User: The target is an antibiotic biosynthesis monooxygenase family protein from Roseivirga: MSKEHIKEIVIYRIKPQRSKDFMEKGLPELRQIAKGFTGMVSHTTHQCVGQPELFIDVVEWESLHYAEEAAKQMDAKMKAGEAPNMIDTYEKTEFFNHFKIIH
The starting binder is a nanobody: EVQLVESGGGLVQAGGSLRLSCVASGITGILPNMAWYRQPPGNERDWVATIFYSLGSYADSVKGRFTVSRDNAKNTLYLQMNSLEPEDTATYYCWDNKYNIWGQGTLVTVSS

This is the structural model for those sequences.
């Protein structure tokens, strides 16, 4: 099995005028949950310069398997109410996928 | 082989409700990003709703009336449609982002 690292890209929008609440309350919830994931190499969150409610998360995983296992855990924790401020401030996901690193 | 199968369509009077189901098979986990689309007779497919983990988002035309949800134990995506209007008449399709696959669709007809 290939053990090539995977980049995960999530582009998403926060509700109008809720970016501060997301950054102060929602994002810490997501990052606390992510600390429990096996195989995460890095996780960065970036705010769009010209559109303050538009964000991108870039996650590097040791393999697609780890990303897939983390997806199960993230879904379960959101359903269990561990990210209430993220849920409250979230508007929509514009893009989500996994990419092989080729350079 | 990953497959998506929709069900729950039918004939309903305006103001009524329906719940659509989309069962995913052939997967080894969850499909965190799935969506519902609809194709009115003689028109293009239009986006209706997306689920991302437990987060739902909606087209303006259906906000407040439709709710997307997922049962991971059954590998099933749902679309609860309330306050249906004749303009909601369409074939409804389930789509998965990971594999970029579509179901075969389920017909919803809303009569006045």
């Amino acid at each position: 099995m290939s053990k090539e690292h995977i980049k995960e890209i999530v582009i998403y929008r926060i509700k109008p005028q809720r970016s501060k609440d997301f950054m102060e309350k929602g994002l810490p919830e997501l990052r606390q949950i992510a600390k429990g994931f096996t195989g995460m190499v890095s996780h960065t969150t970036h705010q769009c310069v010209g559109q303050p409610e538009l964000f991108i998360d870039v996650v590097e995983w040791e393999s697609l398997h780890y990303a897939e296992e983390a997806a199960k855990q993230m879904d379960a924790k959101m359903k269990a109410g561990e990210a209430p401020n993220m849920i409250d401030t979230y508007e929509k996901t514009e893009f989500f996928n996994h990419f092989k690193i080729i350079h | 082989e990953v497959q998506l199968v929709e069900s729950g369509g039918g004939l309903v009077q305006a103001g009524g409700s329906l719940r659509l189901s989309c069962v995913a098979s052939g997967i080894t986990g969850i499909l965190p990003n799935m969506a519902w689309y609809r194709q009115p007779p003689g028109n293009e497919r239009d986006w209706v709703a997306t689920i991302f983990y437990s987060l739902g988002s909606y087209a303006d035309s259906v906000k407040g009336r439709f709710t997307v949800s997922r049962d991971n134990a059954k590998n099933t995506l749902y679309l609860q449609m309330n306050s249906l209007e004749p303009e909601d008449t369409a074939t409804y399709y389930c789509w998965d982002n990971k594999y970029n696959i579509w179901g075969q669709g389920t017909l919803v007809t809303v009569s006045s």
Where do they meet?

Advisor: The binder's CDR loops lie against a target helix carrying Ala71, Asp75 and Met78, and a strand running through Thr93 and Phe96. Numbering is sequential along each chain, with no antibody scheme. All structures and binding effects here are model predictions, not experimental findings. Each variant is built on the best design so far, the incumbent, and compared with it.

User: Binder Tyr53, in CDR2, rests on target Ala71, Met74, Asp75 and Met78. Would you keep Y53F or drop it?

Advisor: Either way; predicted binding barely shifts, so Tyr53 stays. Phenylalanine touches the same four residues, suggesting the hydroxyl adds little.

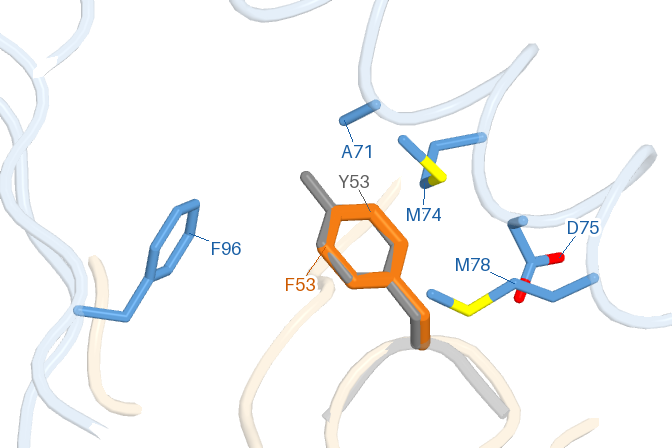
Y53F by target Ala71, Met74, Asp75 and Met78, with the old side chain gray, the new orange and target residues blue. Here and below, any dashes link polar atoms that lie close in one sampled model; only those that persist from model to model count as bonds in the text.

User: Binder Asn33, in CDR1, touches target Phe96. Can N33R be regarded as beneficial?

Advisor: Yes, it is predicted to help, and it joins the incumbent. Arginine retains Phe96, packs on target Thr93 and hydrogen-bonds to its backbone. Longer reach along the strand probably matters.

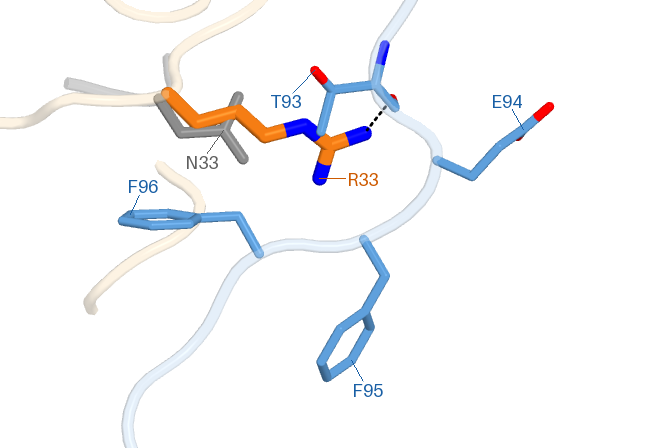
N33R by target Thr93 and Phe96.

User: Binder Pro32 touches target Phe96, Ser54 hydrogen-bonds to target Asp75, and Lys98, in CDR3, pairs with target Glu68. Explain what P32I, S54H and K98R do together.

Advisor: They enhance predicted binding, and all are carried forward. Ile32 adds target Ala71, His54 keeps the hydrogen bond while packing on target Asp75 and Lys79, and Arg98 preserves the salt bridge. Extra packing may explain it, but no single substitution can be credited.

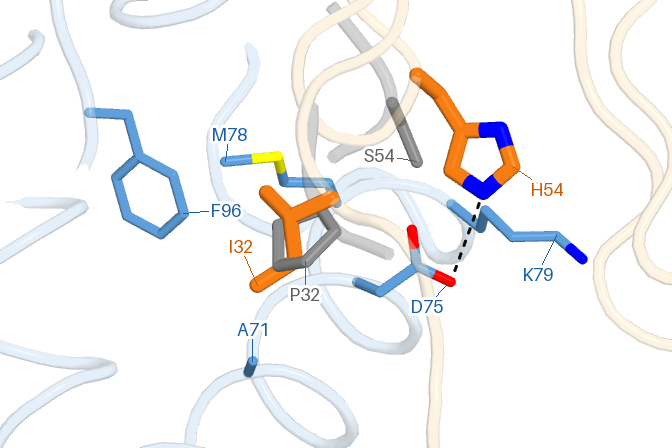
S54H and P32I by target Ala71, Asp75, Lys79 and Phe96.

User: Binder Tyr53 still has its four helix partners. Would Y53F now be a gain or a loss?

Advisor: Neither one, by prediction. The contacts persist, and the hydroxyl again looks dispensable.

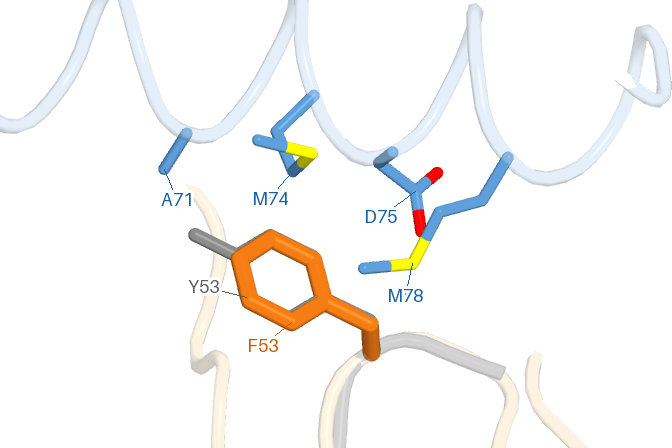
Y53F by target Ala71, Met74, Asp75 and Met78.

User: At that same helix contact, is it correct to say Y53W outperforms the incumbent?

Advisor: No, it is predicted to underperform. Tryptophan loses target Ala71, and neighboring binder Phe52 loses target Tyr90. The double ring may be too bulky to sit comfortably here.

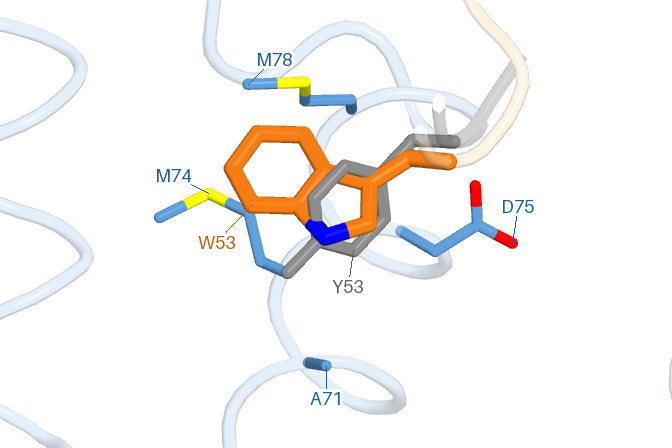
Y53W by target Ala71, Met74, Asp75 and Met78.

User: Binder Arg33 bonds to the target backbone at Thr93 and Glu94, while His54 engages target Asp75 and Lys79. Would you keep or drop the double reversion, R33N with H54S?

Advisor: Drop it; predicted binding suffers. Asn33 only grazes target Phe96, and Ser54 bonds to Asp75 through a backbone contact but does not pack on it. Shortening position 33 could account for the loss, so the cost of serine is unclear.

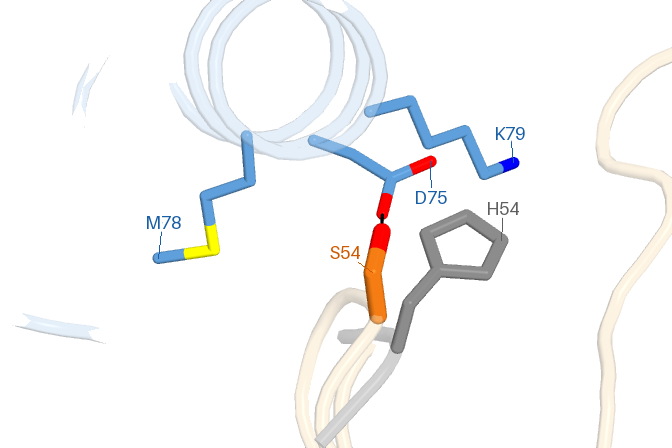
H54S by target Asp75, Met78 and Lys79.

User: In CDR1, Ile30 touches target Asp75, and Ile32 touches target Ala71 and Phe96. Is I30R with I32V beneficial?

Advisor: No, the pair is inconsequential in the model. Arg30 forms a salt bridge with Asp75 and touches target Lys72, while Val32 loses Ala71. The effects may cancel, or both may be small.

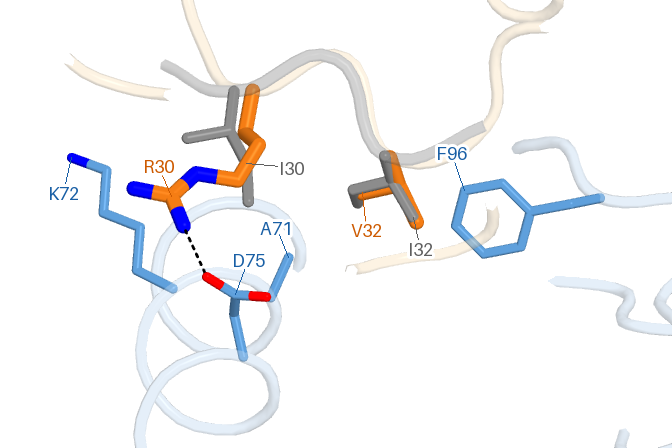
I30R and I32V by target Ala71, Lys72, Asp75 and Phe96.

User: Back to binder Tyr53 on the target helix. What does Y53H do?

Advisor: It leaves predicted binding about unchanged. Histidine keeps all four partners and adds a hydrogen bond to target Asp75, which may only repay the cost of shedding water.

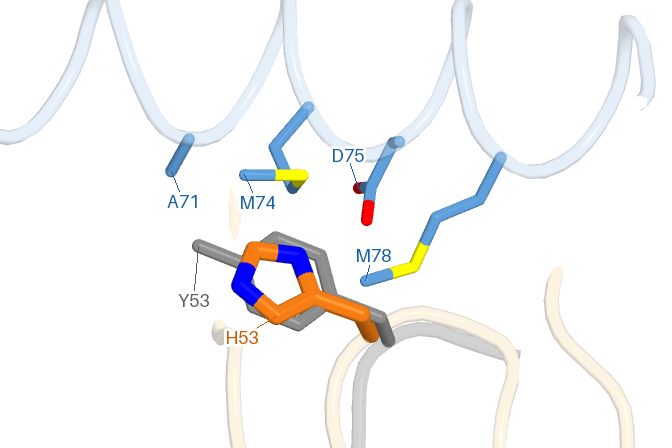
Y53H by target Ala71, Met74, Asp75 and Met78.

User: Binder Gly29 grazes target Lys72, Ile32 spans target Ala71 and Phe96, and Phe52 meets target Val10, Tyr90, Thr93 and Phe96. Are G29H, I32L and F52V together a gain or a loss?

Advisor: A predicted loss. His29 gains target Leu64 and Glu68, and Leu32 keeps both partners, but Val52 no longer reaches Val10 or Tyr90. That lost packing is a plausible cause, though this variant cannot isolate it.

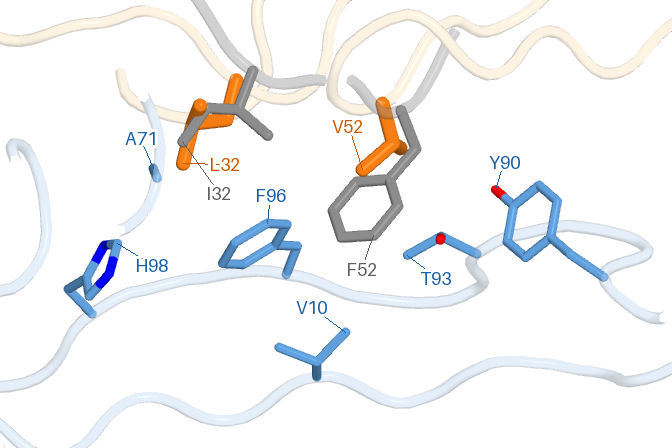
F52V and I32L by target Val10, Ala71, Tyr90 and Phe96.

User: Binder His54 hydrogen-bonds to target Asp75 and leans on Lys79. Does H54D outperform the incumbent?

Advisor: No, it is predicted to bind less well. Aspartate forms a salt bridge with Lys79 but puts a negative charge beside Asp75. Repulsion and the lost hydrogen bond likely outweigh the new pairing.

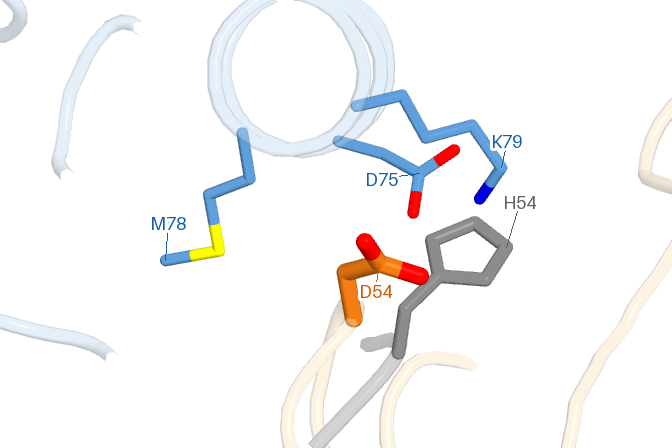
H54D by target Asp75, Met78 and Lys79.

User: Binder Ile32 and Tyr53 both touch target Ala71, among their other partners. Keep or drop I32L with Y53W?

Advisor: Drop it; modelled binding weakens. Leu32 preserves isoleucine's contacts, while Trp53 again loses Ala71. Tryptophan hurts on its own, making it the likelier cause.

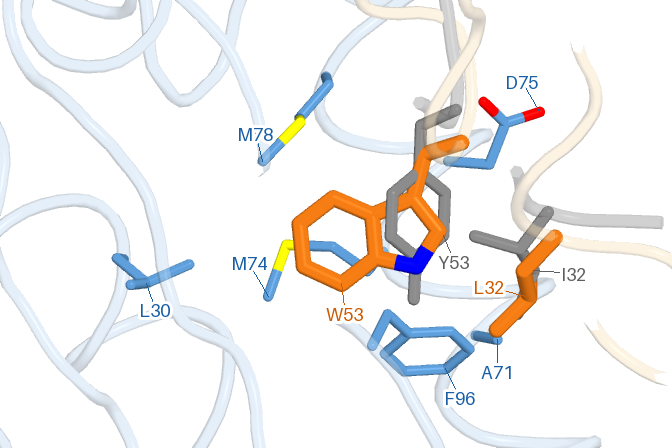
Y53W and I32L by target Ala71, Met74, Asp75, Met78 and Phe96.

User: Binder Arg33 holds the target strand at Thr93, Glu94 and Phe96, and Tyr53 holds the helix. Is R33Y with Y53W beneficial?

Advisor: No, it is predicted to be detrimental. Tyr33 keeps target Thr93 and Phe96 but loses the Glu94 bond, and Trp53 touches only target Met74 and Met78. With tryptophan present, Tyr33 cannot be judged separately.

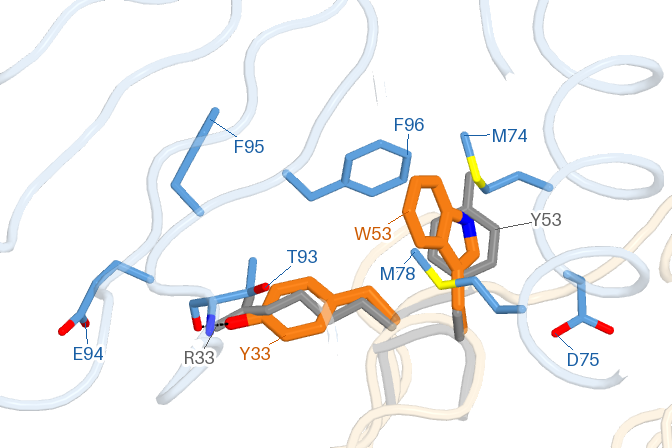
Y53W and R33Y by target Met74, Met78, Thr93 and Phe96.

User: Binder Phe52 reaches target Val10, Tyr90, Thr93 and Phe96, while Gly56 skims target Tyr90 and Glu91. Explain what F52V with G56L does.

Advisor: Predicted binding stays about level, so the incumbent stands. Val52 loses Val10 and Tyr90, and Leu56 makes hardly any contact. The contacts do not explain the tie.

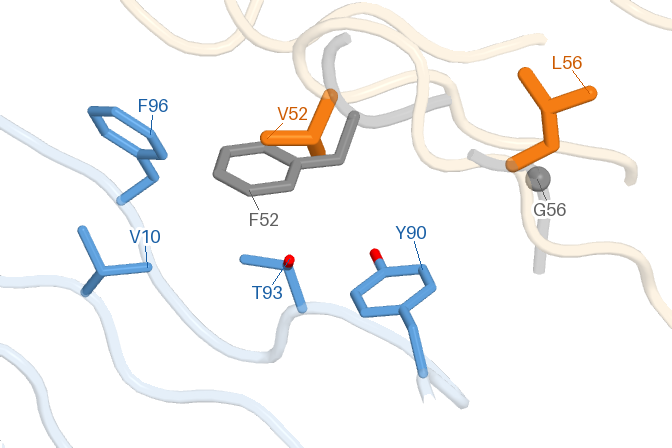
F52V and G56L by target Val10, Tyr90, Thr93 and Phe96.

User: Starting from those same Phe52 contacts, is F52V alone a gain or a loss?

Advisor: A loss, as computed. Valine retains only target Thr93 and Phe96, and binder His54 loses its side-chain bond to target Asp75. The ring probably fills space valine cannot. Leu56 apparently compensates in the previous variant, for unclear reasons.

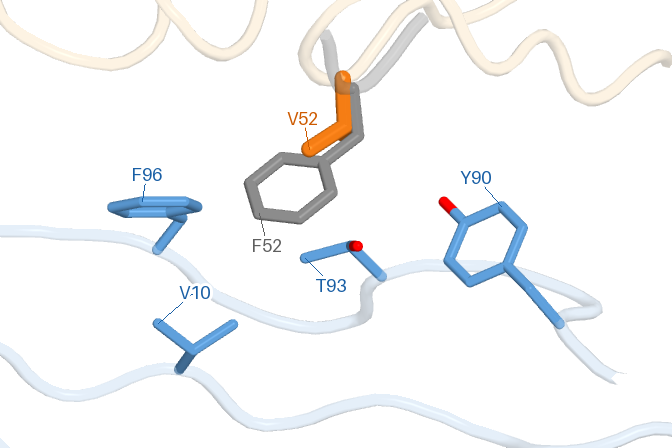
F52V by target Val10, Tyr90, Thr93 and Phe96.

User: Binder Arg33 packs on target Thr93 and Phe96 and bonds to the backbone of Thr93 and Glu94. Does R33L outperform the incumbent?

Advisor: Yes, it is predicted to, and it becomes the incumbent. Leucine gives up those hydrogen bonds but packs on target Thr93, Phe95 and Phe96. Elsewhere, binder Trp47 meets target Lys92, and binder Ser57 bonds to the target's Glu91 backbone. Nonpolar coverage seems to suit this patch better than backbone bonding.

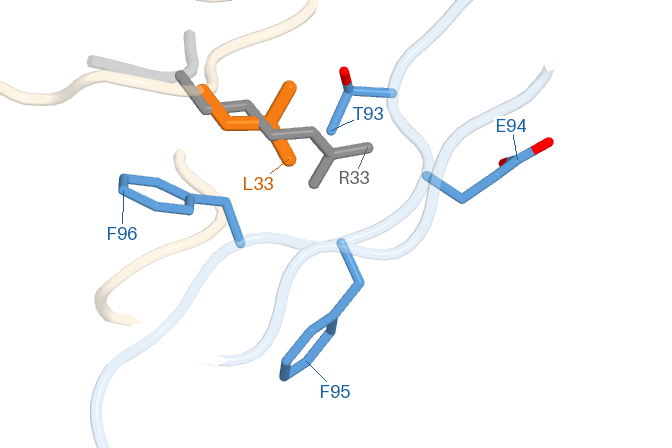
R33L by target Thr93, Glu94, Phe95 and Phe96.

User: Binder Tyr53 lies across the target helix, and Arg98 pairs with target Glu68 and makes a backbone bond with target Asn97. Keep or drop Y53L with R98Y?

Advisor: Keep it; predicted binding improves, and both carry forward. Tyr98 gives up the salt bridge, retains the backbone bond, packs on target Phe96, Asn97 and His98, and hydrogen-bonds to that histidine. Leu53 touches only target Asp75. The broader strand contact is the likely source, but neither substitution is tested alone.

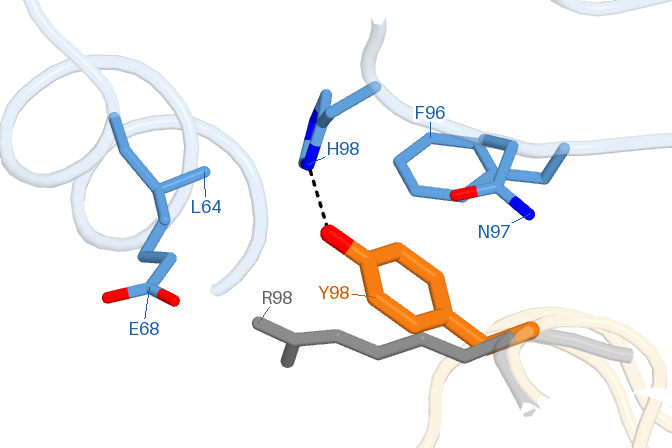
R98Y by target Glu68, Phe96, Asn97 and His98.

User: Binder Ile32, Leu33 and Tyr98 all meet target Phe96, with the latter two covering Thr93 and Phe95 through His98. Are I32Y, L33H and Y98W beneficial together?

Advisor: No, the prediction is unfavorable. Tyr32 moves to target Ala71 and Asp75, His33 loses target Thr93, and Trp98 touches target Leu64 and His98 without tyrosine's hydrogen bonds. A looser hold on the strand may be responsible.

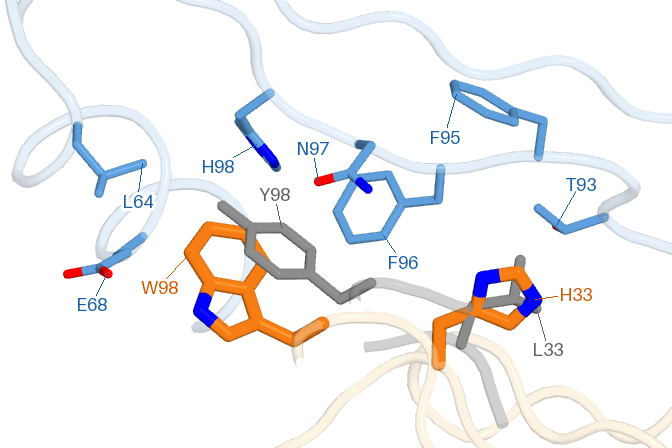
Y98W and L33H by target Leu64, Thr93, Phe96 and His98.

User: From those same strand contacts of Leu33 and Tyr98, what do L33N and Y98K do?

Advisor: They sharply impair predicted binding. Asn33 touches only target Phe96, and Lys98 regains target Glu68 but leaves the strand. One salt bridge seemingly cannot replace the packing lost at both positions.

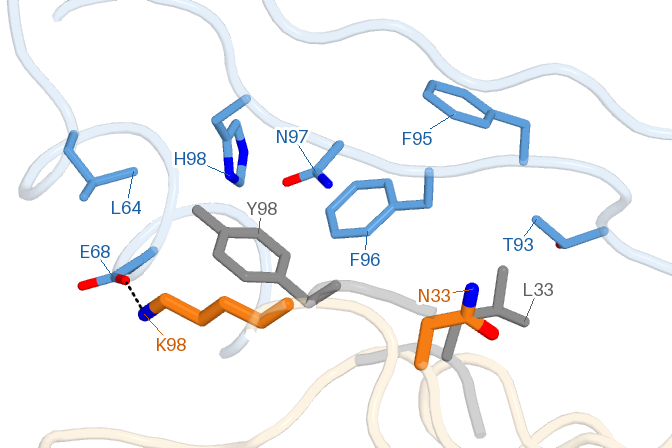
Y98K and L33N by target Glu68, Thr93, Phe95, Phe96 and His98.

User: Which design comes out best, and what does this target want?

Advisor: The best carries P32I, N33L, Y53L, S54H and K98Y, and is predicted to bind far better than the start, with a confidently modelled interface: EVQLVESGGGLVQAGGSLRLSCVASGITGILILMAWYRQPPGNERDWVATIFLHLGSYADSVKGRFTVSRDNAKNTLYLQMNSLEPEDTATYYCWDNYYNIWGQGTLVTVSS

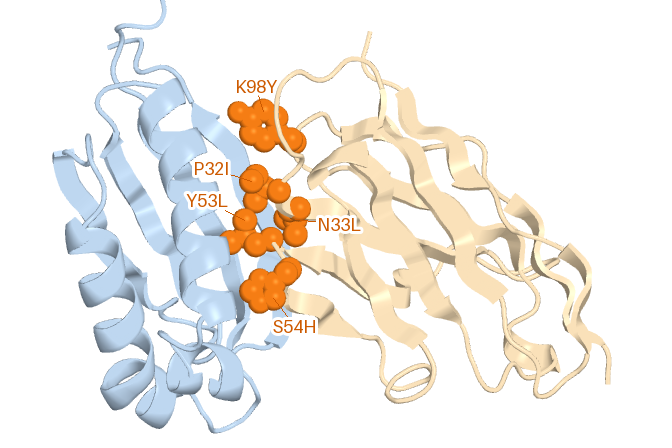
The final complex, target pale blue and binder pale orange, with side chains that differ from the start as orange spheres.

The predictions favor broad packing on the target strand around Phe96. Binder position 33 does best with nonpolar leucine, and 52 prefers phenylalanine to valine. Isoleucine at 32 and tyrosine at 98 complete that cover, though each arrives with other substitutions. Against the helix, the predictions favor histidine at 54, hydrogen-bonding to target Asp75, while 53 accepts several medium-sized side chains.

They argue against tryptophan at 53, a negative charge at 54, asparagine at 33, and giving up strand packing for a salt bridge.